Q: The target is a putative Pol III-like exoribonuclease from Dolichocephalovirinae.

Target sequence: MAILFFDTETTGLWDKNLPCGHEDQPRIVQLAAMQVDPATRRVLQSINLIVYRKEEIPEASVKVHGTSTEVSQKFGVFEDPALDIFCDMLLGSDLVVAHNIEFDINVINNAARLISGNPVLNVFAEKKTFCTMLAATPVCKFPSKWKRSGEFAWPKLEQAIPHLLGREPTDAHQAIGDVIDCRDLFFHLFDLKQAATSPAPE

Starting minibinder: MSSAGFSEDAFEDFLDENERLQKAQAIASLPDDEFDAYAREALKLPPDDPEYQLYKRALISIPNEEELEDELSGDDDGRRRRRR

Modelled complex:
Amino acid sequence: MAILFFDTETTGLWDKNLPCGHEDQPRIVQLAAMQVDPATRRVLQSINLIVYRKEEIPEASVKVHGTSTEVSQKFGVFEDPALDIFCDMLLGSDLVVAHNIEFDINVINNAARLISGNPVLNVFAEKKTFCTMLAATPVCKFPSKWKRSGEFAWPKLEQAIPHLLGREPTDAHQAIGDVIDCRDLFFHLFDLKQAATSPAPE
Amino acid sequence: MSSAGFSEDAFEDFLDENERLQKAQAIASLPDDEFDAYAREALKLPPDDPEYQLYKRALISIPNEEELEDELSGDDDGRRRRRR
């Protein structure tokens, strides 16, 4: 069994009123993934890629993840071979994990649809998926001004790590740093779940 | 002392619970017209119907403006749409 943790940094936010495969959806700027054996928690294989963008990367996005248009154009790998490697790692994995995985699935599928011309392509078909954001929400218990009593805000990864794990985030908003933190958060949440279902030692 | 091993049953339950939450998020993320159509059909169901319960979970999965603002705006220059 292998678990694939992944993260993307992108050119913007998902627009739910445009289809997946639409050229105005966010495009990949960084792609990181880490394949892990859950029994040993060893890293089997990883990638950490800057992705080439022909278009200008919006400055608002650059301020978040630090990859400028210049850096992307000078050092970025082409998107198609980046996705080929990612999809090979995905084929070898039984579970796929990200923080707010819905966003990252949409971003990957959008790119794959644009490259292939297949408007219904889903590279995550037949894969089990796990969202650490949703799993962490009831554990973090972050209050929300706009939510009803007993409902909690969705935690950002960089908030969840110090709150639950007691350490600073690993290079927040870099795809590889977020993959490392997502992995650690996943196993922490599982360890909490497993401990809660086991009786204390006598 | 405590379990040193990997409990397959606990792991499966962990995944299954998350899958239910993801389904609710996916419904909440539908285009506005599709969500409205889904909601109209769900409201016809009795309260104990699993599809009605999924709809109720989807309602609490819609991000509010505060969650969207936190994802977009910077804290030190508050006027920007994308920060952490």

A: All structures and binding effects here are computed, and only experiments could confirm them.

Q: What do F14E and E65Q do to the binder?

A: They bring a predicted gain, making this mutant the incumbent. In helix 1, Phe14 lies against target Phe130, Phe186, Leu189, Phe190 and Lys193, whereas Glu14 keeps only Lys193. However, the binder shifts, its Phe6 reaching target Ile3 and Pro38, and its Phe11 reaching Phe130. In helix 3, Gln65 gains target Trp154. These additions may offset the missing ring.

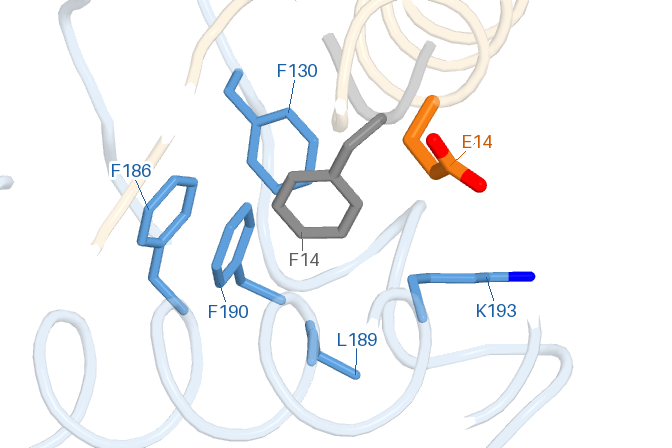
F14E beside target Phe130, Phe186, Phe190 and Lys193, with the old side chain gray, the new orange and target residues blue. Here and below, any dashes link polar atoms that lie close in one sampled model; the text follows the consensus of the predictions, so the two can differ.

Q: What about adding F6I and S29W?

A: The mutant is far inferior by the score. The incumbent's loop residue Phe6 sits among hydrophobic target side chains, and its Ser29 hydrogen-bonds to target Glu102. The mutant cannot be placed reliably, leaving the cause unclear.

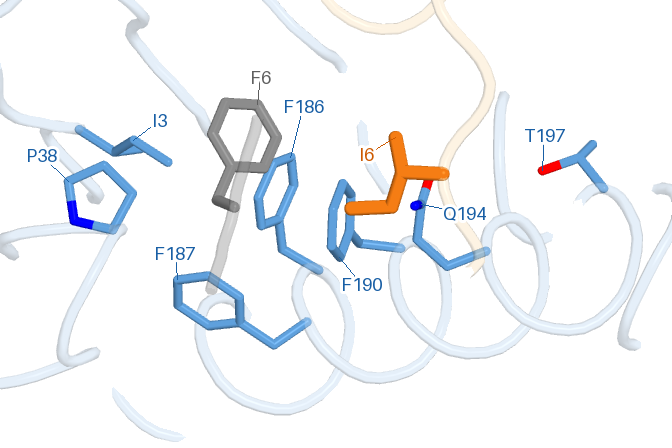
F6I laid onto the incumbent's pose, near target Ile3, Pro38, Phe186 and Phe190.

Q: And N18V with N64T?

A: A predicted loss follows. Val18 stays against target Phe130 and Cys131 but lacks Asn18's hydrogen bond to the Cys131 backbone. Thr64 gives up Asn64's bonds to the target backbone at Phe152 and Trp154, and the binder moves. Either amide may matter.

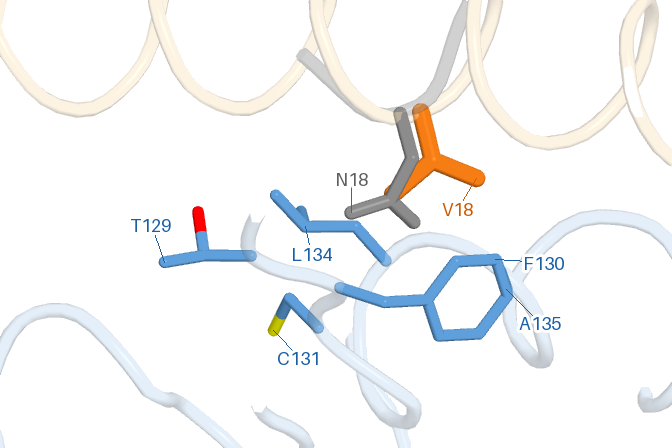
N18V beside target Phe130, Cys131 and Ala135.

Q: How do Q25N and L72E fare?

A: They are inferior by the score. The shorter Asn25 meets target Leu134 but loses Gln25's contact with target Glu102 and hydrogen bond to Asn100, perhaps for lack of reach. Glu72 still touches target Leu13, setting a charge against a hydrophobic group.

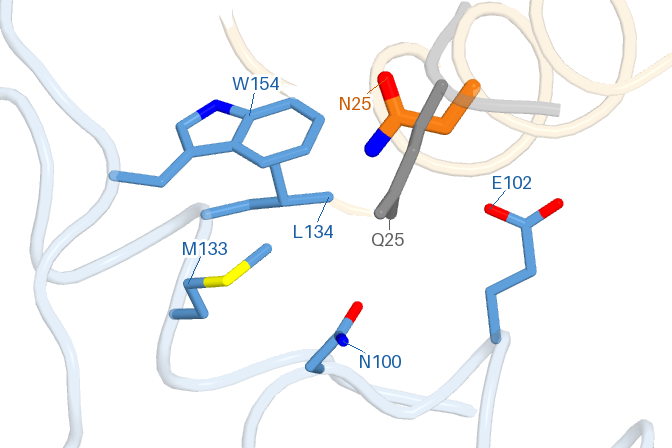
Q25N among target Asn100, Glu102, Leu134 and Trp154.

Q: What happens with N18F and L72T?

A: The predicted loss is large. No dependable arrangement emerges, so contacts cannot explain it, though a phenyl ring cannot reproduce Asn18's hydrogen bond to target Cys131, and threonine offers target Leu13 less hydrophobic surface than Leu72 does.

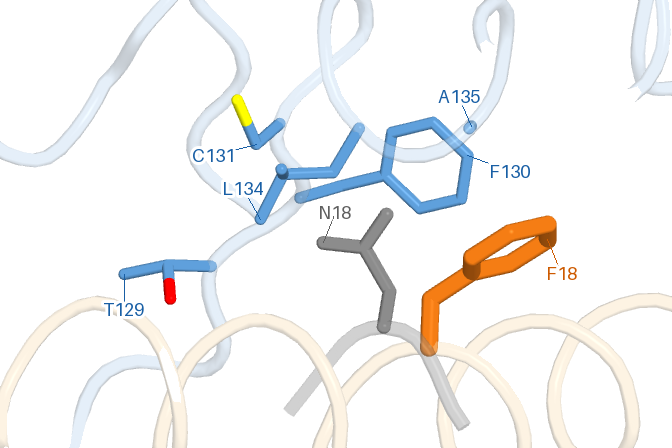
N18F near target Phe130, Cys131 and Leu134.

Q: Suppose S7G accompanies Q25N?

A: By the score, that is far inferior. Asn25 again loses the bond to target Asn100, while Gly7, like Ser7, only grazes the target. The binder shifts, and glycine may loosen its loop, but the contacts do not explain the size of the drop.

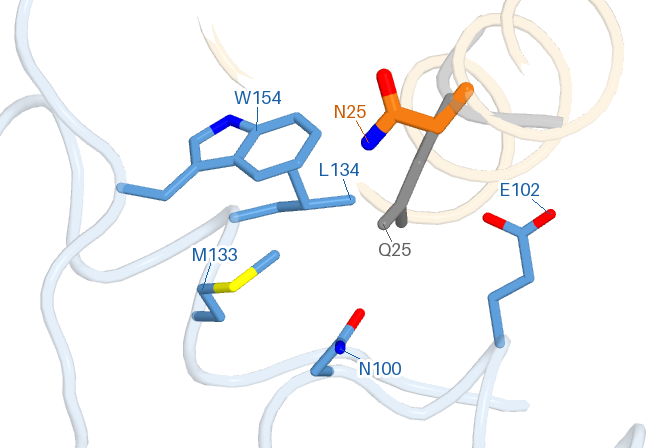
Q25N with target Asn100, Glu102, Leu134 and Trp154.

Q: What comes of F6R and I60M?

A: A large predicted loss. Arg6 leaves the hydrophobic target patch that holds Phe6, plausibly because its charge fits poorly there. Met60 only brushes Ile60's partner, target Glu151, and the repositioned binder loses the salt bridge from its Arg57 to that glutamate.

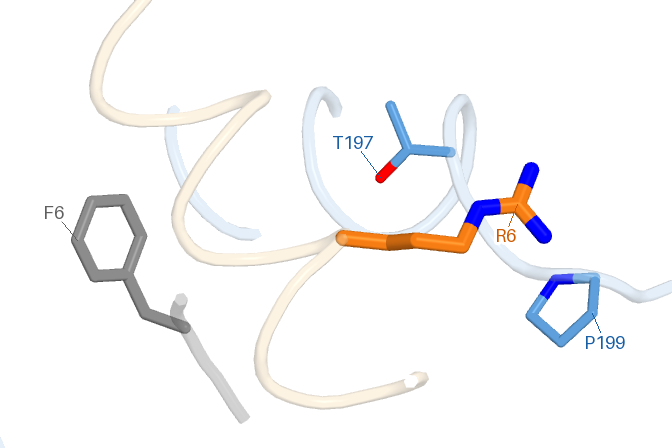
F6R near target Thr197 and Pro199, with the old binder laid onto the new pose.

Q: How about F11K with E71Q?

A: This mutant is far inferior by the score and has no trustworthy placement. Phe11 nestles against target Phe130, Phe186, Phe190 and Lys193, whereas Glu71 hardly reaches target Lys156. Lysine in that aromatic patch seems the likelier cause, though it is not isolated.

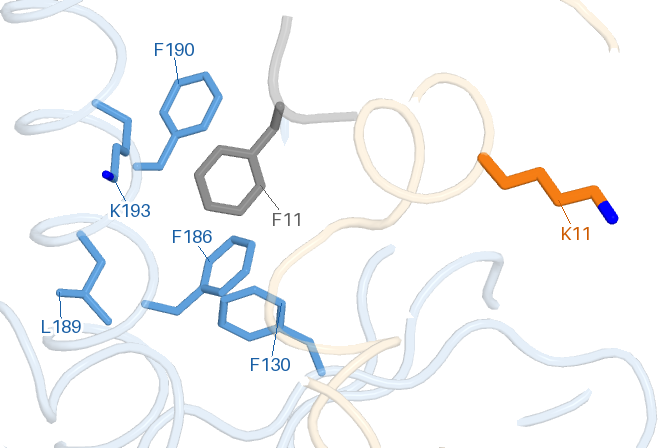
F11K laid onto the incumbent's pose, beside target Phe130, Phe186, Phe190 and Lys193.

Q: And F11Y with L72A?

A: Together they give a large predicted loss. Tyr11 merely skims target Phe186 and Phe190, perhaps because its hydroxyl is costly to bury. Ala72 loses target Leu13, and binder Leu68 leaves target Trp154 as the pose changes.

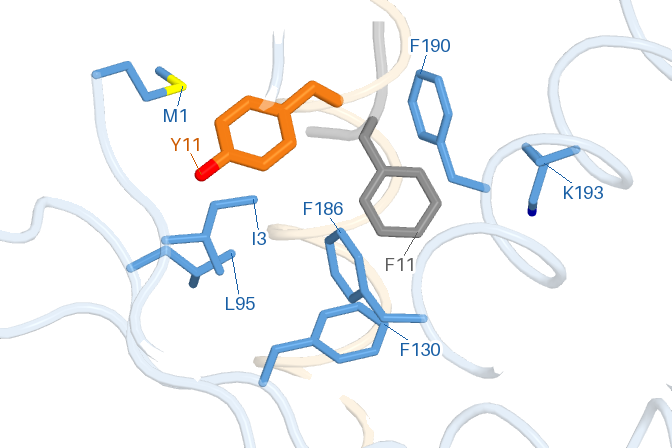
F11Y among target Phe130, Phe186 and Phe190.

Q: Where do Q22R and I60V land?

A: Far below the incumbent by the score. Gln22 hydrogen-bonds to both backbone and side chain of target Thr129, but Arg22 finds no lasting partner. The binder rearranges, bringing its Val60 to Thr129 and losing links to target Glu102 and Glu151. Gln22 may help position helix 1.

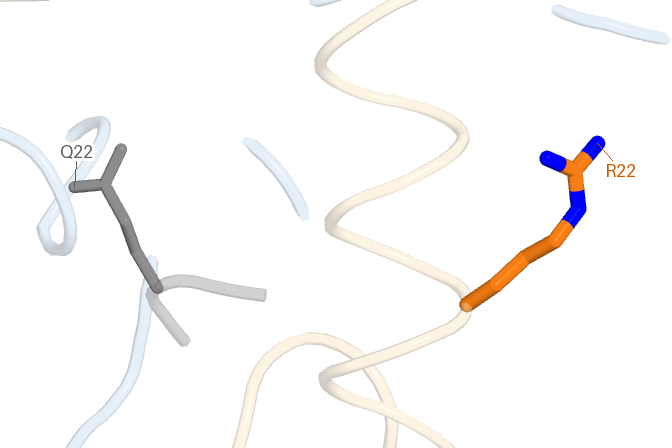
Q22R, with the old binder laid onto the new pose.

Q: What do E17R and P63D do?

A: This mutant is superior by the score and becomes the incumbent. Asp63 keeps Pro63's contact with target Trp146, adds a hydrogen bond to it through its own backbone, and forms a salt bridge with target Arg148. Arg17 just brushes target Leu134 and Pro138, where Glu17 has no stable contact. Asp63's bonds suggest a reason, but either change could contribute.

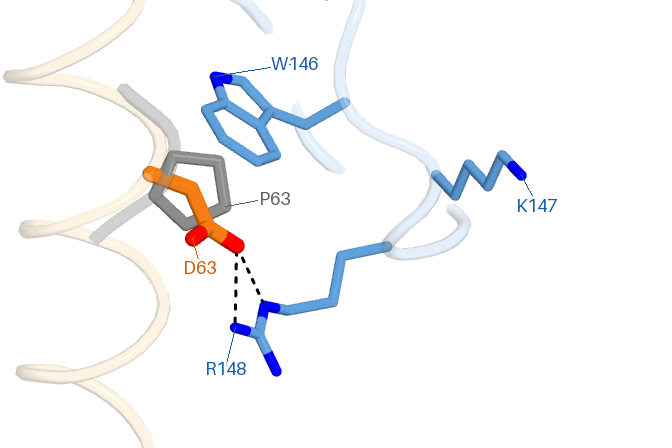
P63D beside target Trp146, Lys147 and Arg148.

Q: On that background, what about E8S and R79G?

A: The score is essentially unchanged. Ser8 trades Glu8's contact with target Met1 for a hydrogen bond to Gln194. In the binder's tail, Gly79 gives up target Gly12 and Leu13. Neither change is kept.

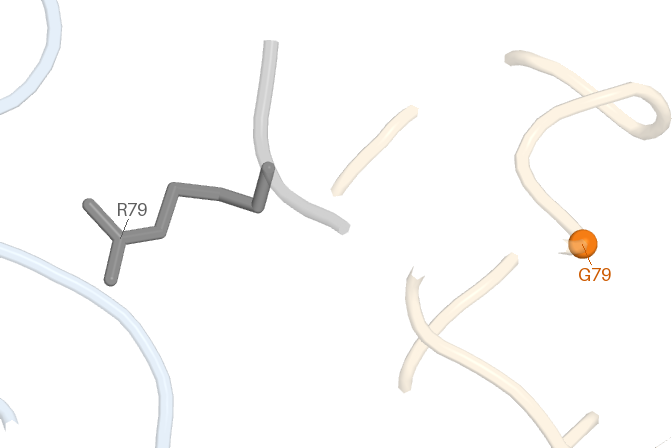
R79G, with the old binder laid onto the new pose.

Q: And F6L with R57A?

A: They are about level by the score, so the incumbent stays. Leu6 loses the target's hydrophobic patch, and Ala57 loses the salt bridge to target Glu151. Binder Arg17 settles against target Pro138, but that hardly explains the tolerance.

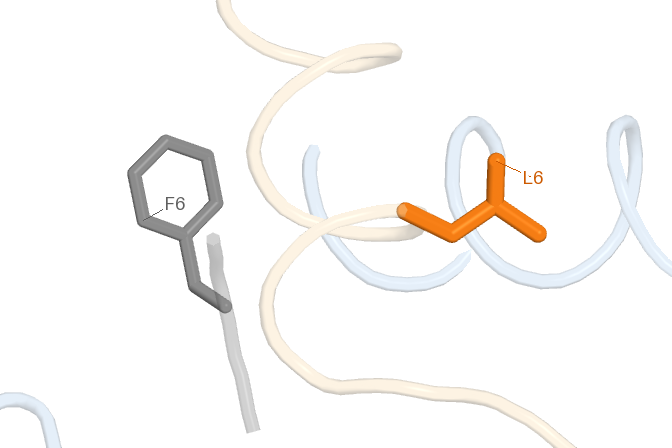
F6L, with the old binder laid onto the new pose.

Q: How do S29N and R80E compare?

A: There is no clear predicted gain or loss, and neither is retained. Asn29 preserves Ser29's hydrogen bond to target Glu102. Glu80 loses Arg80's salt bridge to target Asp15, suggesting that this tail contact is dispensable.

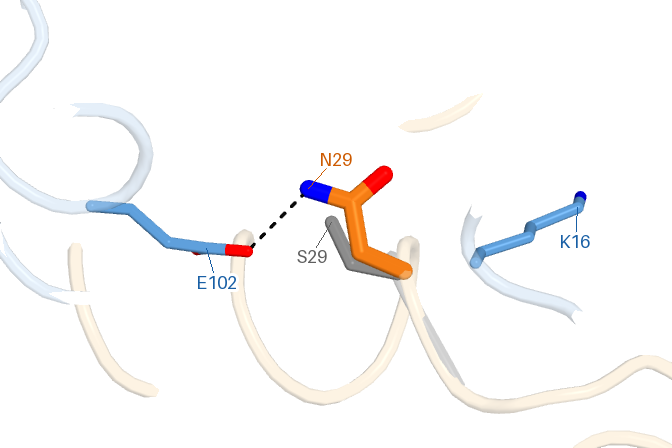
S29N near target Lys16 and Glu102.

Q: What about A10L with F11V?

A: It is roughly a tie by the score, and the incumbent stands. Val11 loses nearly all of Phe11's contacts, while Leu10 rests on target Lys193 and Gln194, the latter only grazed by Ala10. In the shifted pose, leucine may compensate.

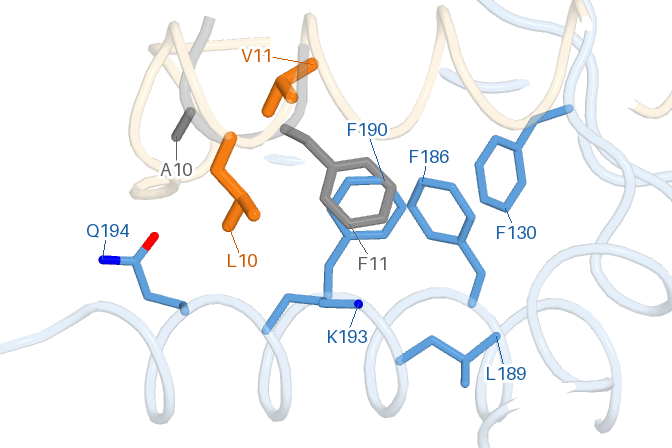
A10L and F11V near target Phe130, Phe190, Lys193 and Gln194.

Q: Which design is best overall?

A: The one carrying F14E, E17R, P63D and E65Q, a large predicted gain over the start, with a confidently modelled interface.

Its sequence: MSSAGFSEDAFEDELDRNERLQKAQAIASLPDDEFDAYAREALKLPPDDPEYQLYKRALISIDNQEELEDELSGDDDGRRRRRR

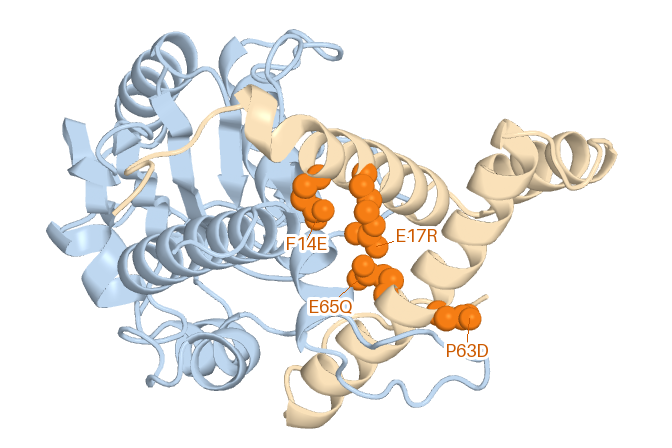
The final complex, with the target pale blue, the binder pale orange and changed side chains as orange spheres.

Q: What does this target want from a binder?

A: With the caution that every change comes paired, the predictions favor hydrophobic cover from binder Phe11 and Leu15 around target Phe130. They also favor amides at binder positions 18, 22 and 25, hydrogen-bonding to target Cys131, Thr129 and Asn100, and serine or asparagine at 29 for target Glu102. In helix 3, they favor acidic Asp63 by target Trp146 and Arg148, with neutral Asn64 and Gln65 against target Trp154.

They disfavor mutants that replace the amides at 18, 22, 25 or 64, or put lysine or tyrosine at 11, or arginine or isoleucine at 6. Yet neither Phe6 nor Phe11 appears indispensable: binder Leu6 and Val11 are tolerated in their pairings, as is losing either tail arginine at 79 or 80.